Client: The target is a Rieske (2Fe-2S) protein from Streptomycetaceae: MTDPQWARVAELAEFGRRGKKLVTVGSERIALFAHGGEVFAFQDACVHKDRPLSRGTLLNGRVVCPGHQWAFDLRTGQAEDRAECQPTYPVRVEDGQVWVLVRQPAASASASSASAAPSALPAADLVQE

The starting binder is a nanobody: EVQLQESGGGLVQAGGSLRLSCAASGRTSNIKIVGWFRQAPGKEREFVAEISWHGDRTYYADSVKGRFTISRDNAKNTVYLQMNSLKPEDTAVYYCAAFATGIGGGEYWGQGTQVTVSS

A model of the two together, with the target as the first chain:
């Protein structure tokens, strides 16, 4: 397990009206949600059945998984009416840039996936909707 | 802003145990991860363990797996590091760090607590 490091994953201006993006940092697939002037980051694979939260719905402060409609609190990741908690990542927004705390070096991660993303951002290894 | 207060360090013989505490106060609702780091004299600070502020996800450095356990008490906003089977190599200042979400959010660090493991 490597030390956690901040990785720049997106510009805030990239969030469209849907307010969600999928980004990849190394092997980590991270669903980003913009809501109320803030950005929240979740493990993309739902803890229930690994369905992609980046394809889910924001509803009433919850992220609703597209598979079996488990709802996760946007701020905490806590599954509604269940013991499970979806993993979240710390997010820092600074100078219009979105940073997520991950355990892999950002330089390593961006080298491995920059060529595969058709709409990749110049600063990080990102996958957009 | 988040404030962190470590406690529980001290002198212990090799093979012994200590329990460190990290009490968080201030804007704790934005915290996502709390971790323990350590720094021995003349060495760079290194990751020890972390726990999610919500849920029970934990991660450990390979050097401490099986010996150290990180845990959380939600009612007290406190994270613990139980250190068993201590070795002289574990001697360091141990720091608690909180990593939070928000505009301008980031890292918050405690002042550290000394752990000394004697042969």

Where does it sit?

Consultant: Its CDR3 runs along the target strand at V91 to V93, also touching target W6, P90 and L101. CDR1 meets target R75 and P90, CDR2 reaches target T76, P87 and R103, and the framework rests against target D3 and P4. All structures and binding outcomes here are computed, not measured. Each step mutates the baseline, the best design so far, and only improvements are carried forward.

Client: What happens with H54Y and F99Y?

Consultant: Predicted binding is weaker. In the baseline, H54 in CDR2 lies against target T76, and F99 in CDR3 against target P90 and L101. The variant cannot be placed reliably. An added hydroxyl may suit that nonpolar patch poorly, but this step doesn't separate the mutations.

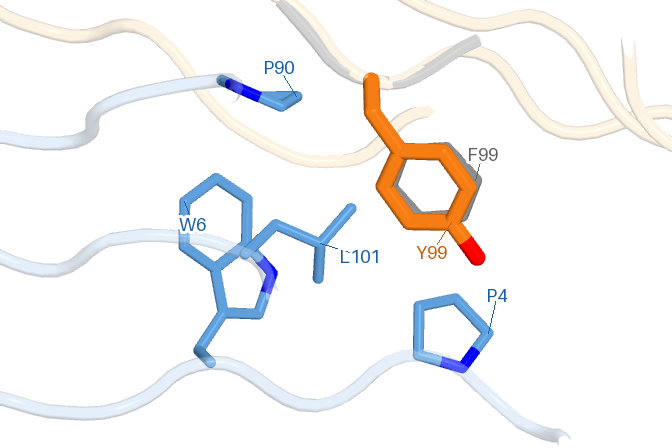
F99Y near target P90 and L101, with the old side chain gray, the new one orange and target residues blue. In every panel, a dashed line is a polar contact in that particular model; the text follows the consensus of the predictions, so the two can differ.

Client: And S29F, in CDR1?

Consultant: It is disfavored by the calculation. S29 has no consistent target contact and the variant's position is uncertain, so the contacts don't explain this.

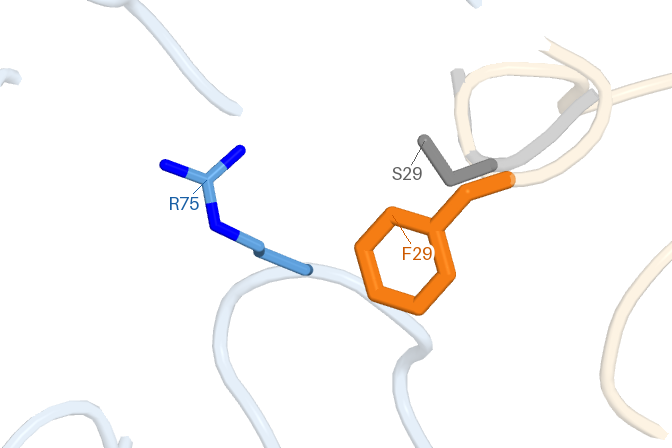
S29F overlaid on the baseline pose, near target R75.

Client: What about E107I, in CDR3?

Consultant: The modelled interface deteriorates sharply. E107 rests against target W6 and hydrogen-bonds to it. Isoleucine's side chain cannot make that bond, which may be why no dependable pose emerges.

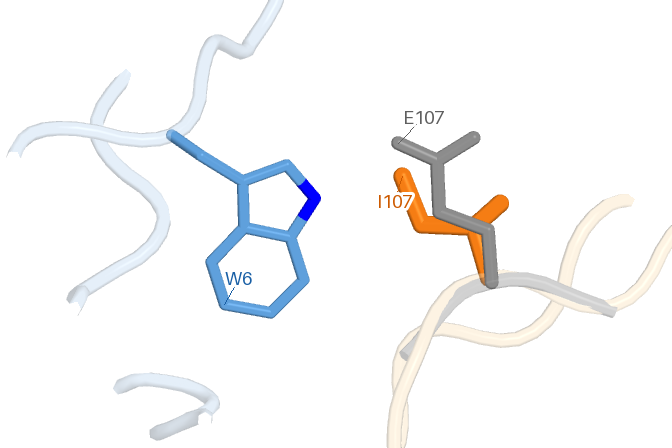
E107I overlaid on the baseline pose, near target W6.

Client: G55I, T101V and G106A together?

Consultant: Predicted binding is much weaker, with no clear placement. G55 in CDR2 only grazes target C85, as G106 in CDR3 does target W6 and R92. Binder T101 hydrogen-bonds to the backbone of target V91, and valine lacks the necessary hydroxyl. That is a plausible cause, though not an isolated one.

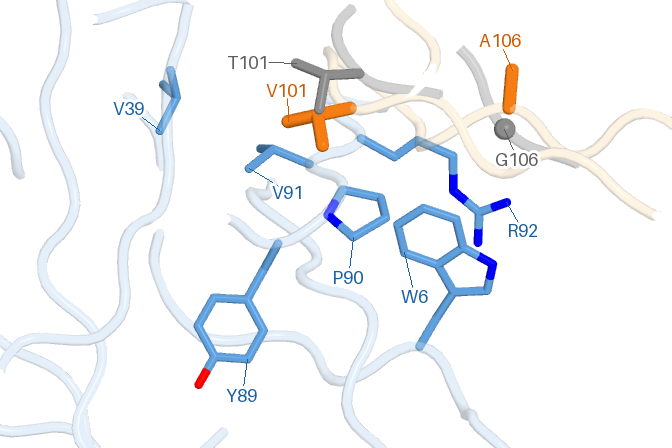
T101V and G106A overlaid on the baseline pose, near target W6, V91 and R92.

Client: How about G55W with G104R?

Consultant: The calculation strongly disfavors the pair and settles on no pose. Binder G104 makes a backbone hydrogen bond with target V93, while G55 sits beside target C85. Bulky replacements could crowd either spot or alter the loops.

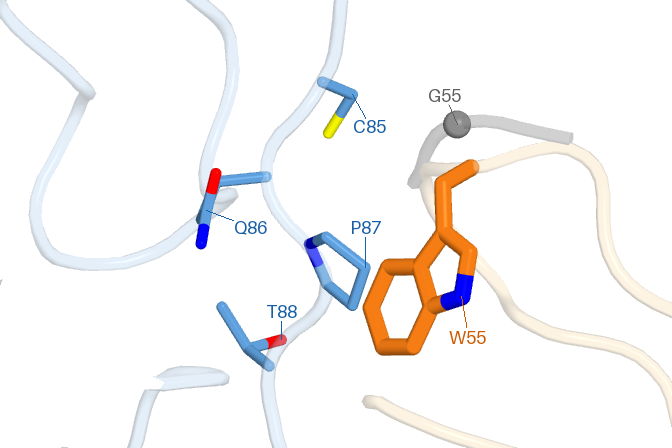
G55W near target C85, Q86, P87 and T88.

Client: What does K32N do?

Consultant: The modelled interface improves, making this the baseline. In CDR1, K32 hydrogen-bonds to the backbone of target R75 and touches target P90. N32 instead bonds to target T88 and lies against Y89 and P90. The binder shifts, and its N30 gains a hydrogen bond to target R75. The shorter amide seems to fit this target loop better.

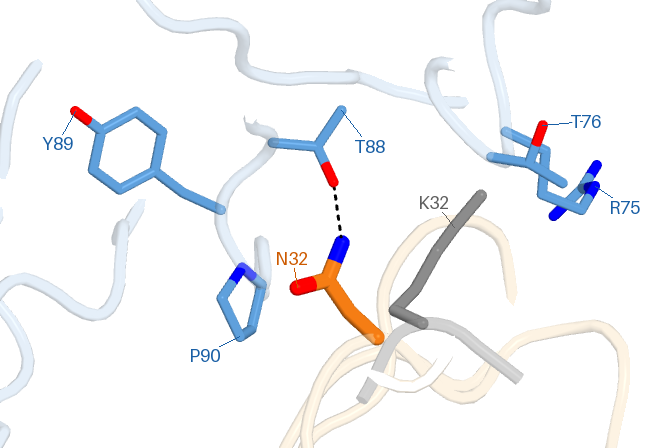
K32N near target R75, T88, Y89 and P90.

Client: And N30P, G102Q and G106S?

Consultant: Predicted binding falls steeply, and the pose is unresolved. Proline cannot reproduce N30's side-chain bonding to target R75. Binder G102 and G106 only brush the target around V91, where larger residues might not fit. Any of these could contribute.

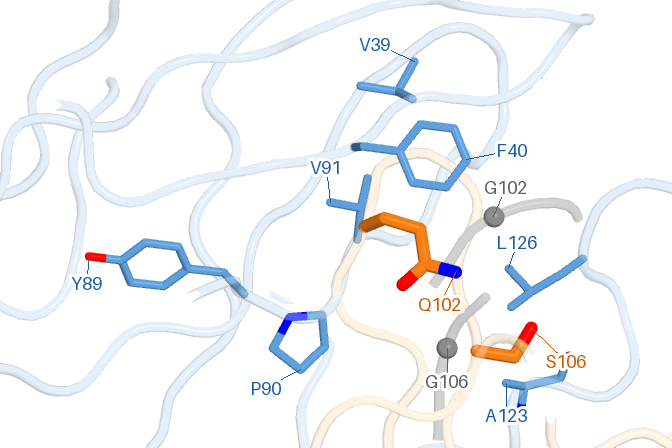
G102Q and G106S overlaid on the baseline pose, near target V39, F40 and V91.

Client: F99S alone?

Consultant: It is heavily disfavored by the calculation, leaving no trustworthy pose. Serine is small and polar, so it probably cannot replace the ring covering target P90 and L101.

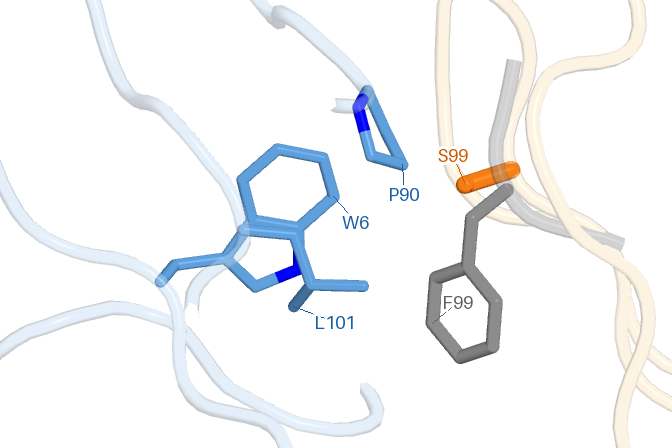
F99S overlaid on the baseline pose, near target W6, P90 and L101.

Client: What about I33L with G106T?

Consultant: Predicted binding is stronger, and both join the baseline. L33 in CDR1 keeps the contact with target P90, while T106 packs against target W6 and R92, which glycine hardly reached. As the pose shifts, binder G102 gains backbone hydrogen bonds with target V91 and V93, and G104 with V93. Binder E50 and T101 lose packing on target R103 and P90 respectively, and binder I103 loses a backbone bond to target E38. Better strand pairing may outweigh those losses, though neither mutation can be credited alone.

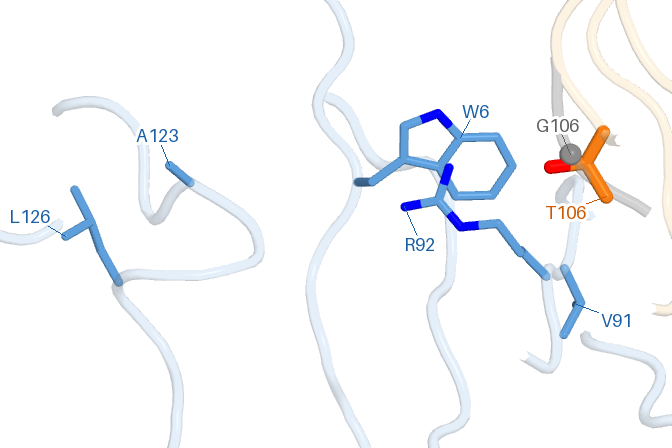
G106T near target W6, V91 and R92.

Client: And H54Y by itself?

Consultant: Predicted binding is essentially unchanged, so H54 stays. Either ring lies against target T76, although binder F47 loses its packing on target D3. This points toward F99Y as the problem in the first step, albeit on a different baseline.

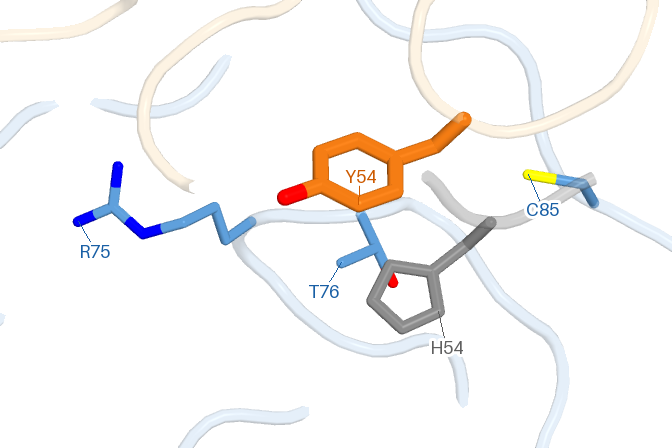
H54Y near target R75, T76 and C85.

Client: E50D, G102N and T106I?

Consultant: The modelled interface deteriorates badly, with no reliable placement. The mutations affect E50's salt bridge from CDR2 to target R103, G102's pairing with the target strand, and T106's packing against target W6 and R92. Their effects can't be separated here.

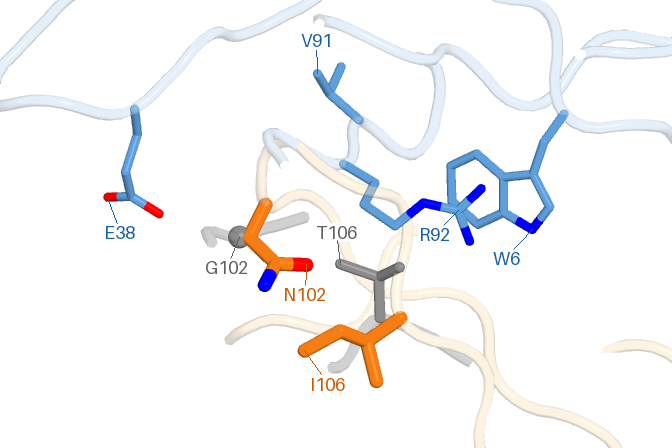
G102N and T106I overlaid on the baseline pose, near target W6, E38, V91 and R92.

Client: What about just G102S?

Consultant: Predicted binding is far weaker. The backbone bonds to target V91 and V93 disappear, and S102 merely skims target E38 and V91. The binder shifts, and its G104 also lets go of V93. Pairing here probably needs glycine's small size or unusual backbone freedom.

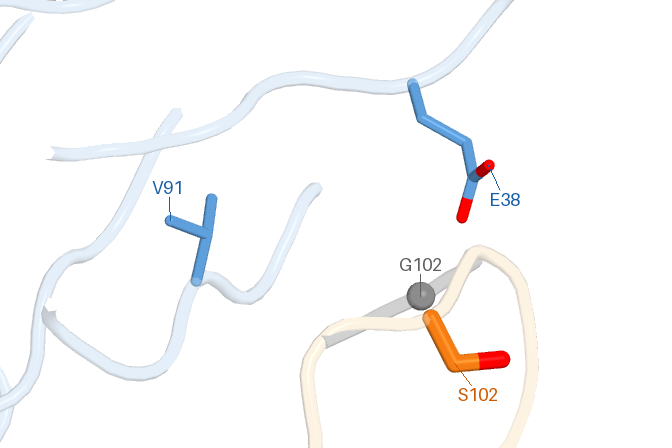
G102S near target E38 and V91.

Client: And T101Y, G102N and T106E?

Consultant: These are strongly disfavored by the calculation, which finds no convincing pose. T101 packs against target F40 and bonds to the backbone of V91, a role tyrosine may be too large for. Losing binder G102 could suffice, and the packing of T106 is also at risk.

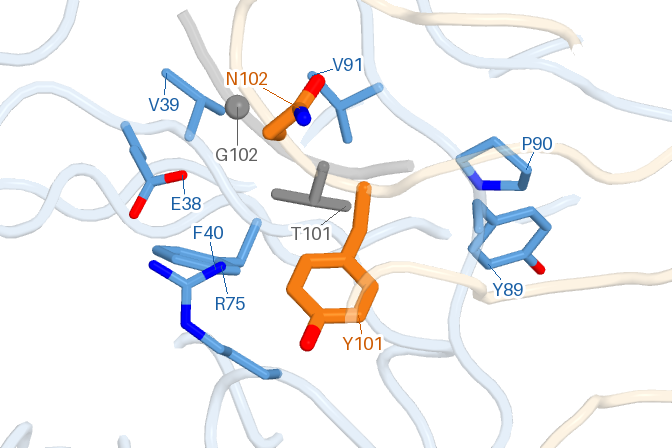
T101Y and G102N near target E38, F40 and V91.

Client: How do N30L, A100R and T106D fare?

Consultant: Predicted binding weakens greatly. L30 loses the hydrogen bond to target R75, and D106 loses the packing against target W6 and R92, forming no salt bridge in exchange. R100 in CDR3, like alanine, makes only glancing contact. The pose moves, and binder G102 and G104 lose their bonds to target V93, so the damage may be shared.

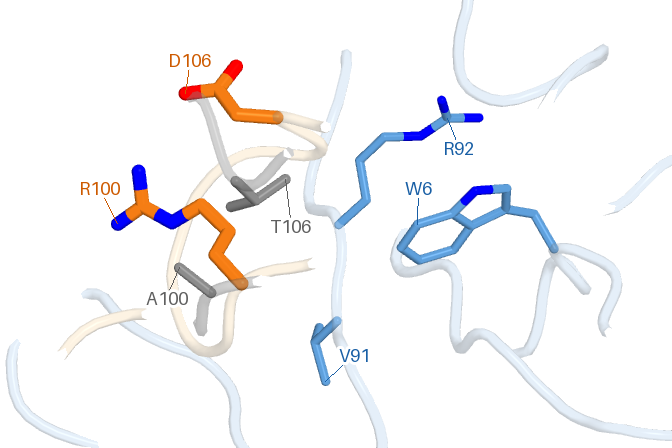
T106D and A100R near target W6, V91 and R92.

Client: T101A alone?

Consultant: The modelled interface deteriorates severely. Alanine gives up threonine's packing against target F40 and its side-chain bond to target V91. In the shifted pose, binder A100 gains a backbone bond with V91, but G102 loses its strand pairing. Threonine appears to hold CDR3 in register.

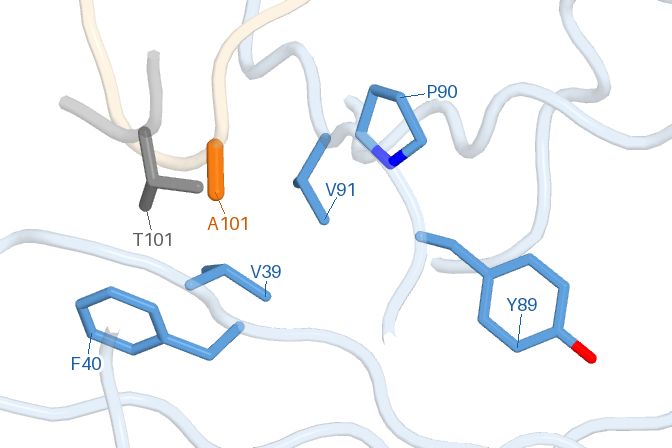
T101A near target F40, Y89 and V91.

Client: What about N32V, A100I and G104I?

Consultant: The calculation disfavors them by a wide margin. V32 still packs against target T88, Y89 and P90, but without the hydrogen bond to T88. I100 scarcely meets the target, and I104 loses the backbone bond with target V93. Extra hydrophobic bulk apparently doesn't compensate.

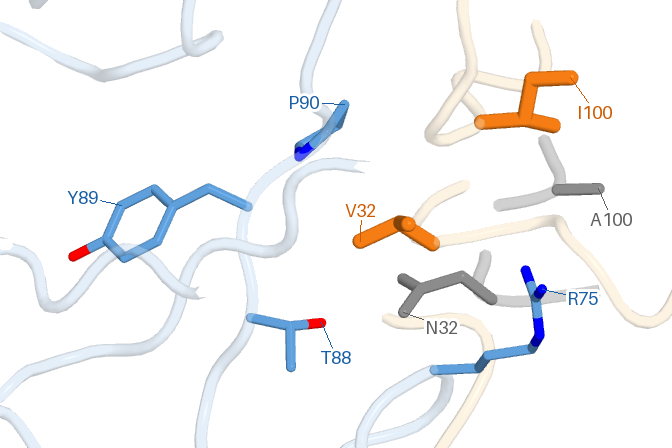
N32V and A100I near target T88, Y89 and P90.

Client: And E50D, I103N and G105P?

Consultant: This set is favored by the calculation and becomes the baseline. D50 keeps the salt bridge with target R103. In CDR3, I103N trades packing against target E38 for a hydrogen bond to the backbone of target G37. P105, like glycine, has no steady contact, but might stiffen the loop. The gain comes despite binder L33 leaving target P90 and G104 losing its bond with target V93. Which mutation is responsible remains open.

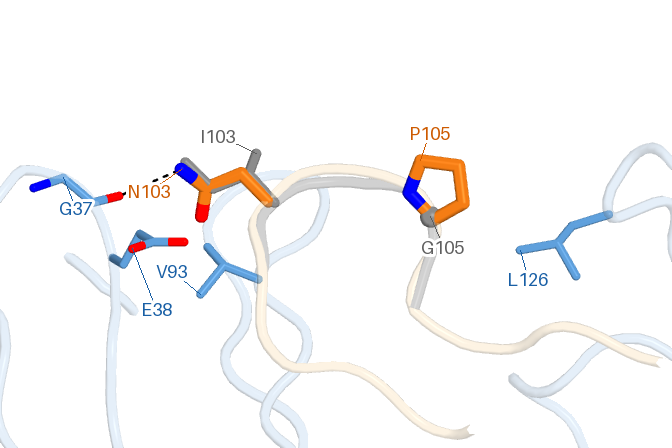
I103N and G105P near target G37, E38 and V93, with the old binder overlaid on the new pose.

Client: R57E with G102Y?

Consultant: Predicted binding is much weaker. In CDR2, E57 lies against target P87 just as arginine does. Y102 packs against target E38 but forfeits the backbone bonds with V91 and V93. Given G102S, losing glycine is the likelier cause.

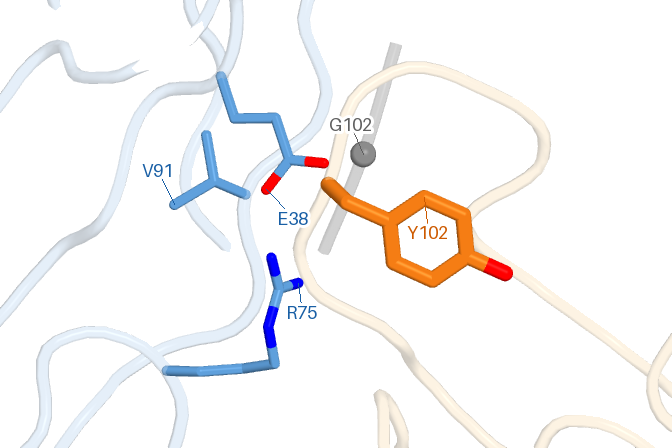
G102Y near target E38, R75 and V91.

Client: Which design comes out best overall?

Consultant: The one carrying K32N, I33L, E50D, I103N, G105P and G106T. Its predicted binding is far stronger than the starting design's, and its interface is modelled with confidence: EVQLQESGGGLVQAGGSLRLSCAASGRTSNINLVGWFRQAPGKEREFVADISWHGDRTYYADSVKGRFTISRDNAKNTVYLQMNSLKPEDTAVYYCAAFATGNGPTEYWGQGTQVTVSS

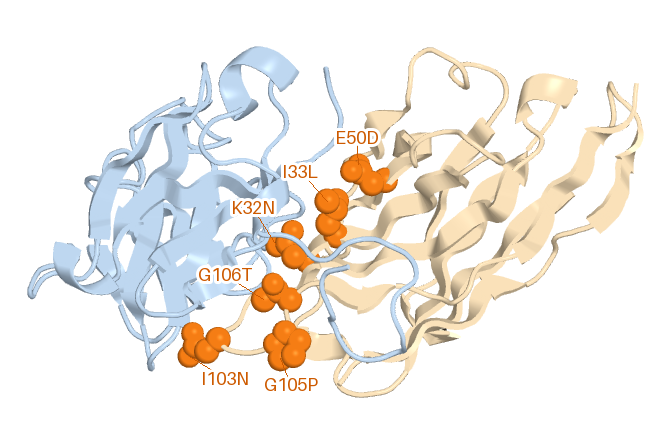
The final complex, with the target pale blue, the binder pale orange and side chains that differ from the start as orange spheres.

Client: So what does this target want from a binder?

Consultant: The predictions favor a CDR3 that pairs with the backbone of target V91 and V93, using glycine at binder position 102 and threonine at 101. Around that, they favor a nonpolar ring at binder 99 over target P90 and L101, glutamate at binder 107 bonding to target W6, and a short amide at binder 32 bonding to target T88. Binder T106 against target W6 and R92, and binder N103 reaching target G37, are supported only in combinations. Either acid at binder 50 can bridge to target R103, and binder 54 accepts histidine or tyrosine.

The predictions argue against adding a side chain at binder 102, cutting back F99 or T101, or replacing these hydrogen-bonding side chains with hydrophobic ones.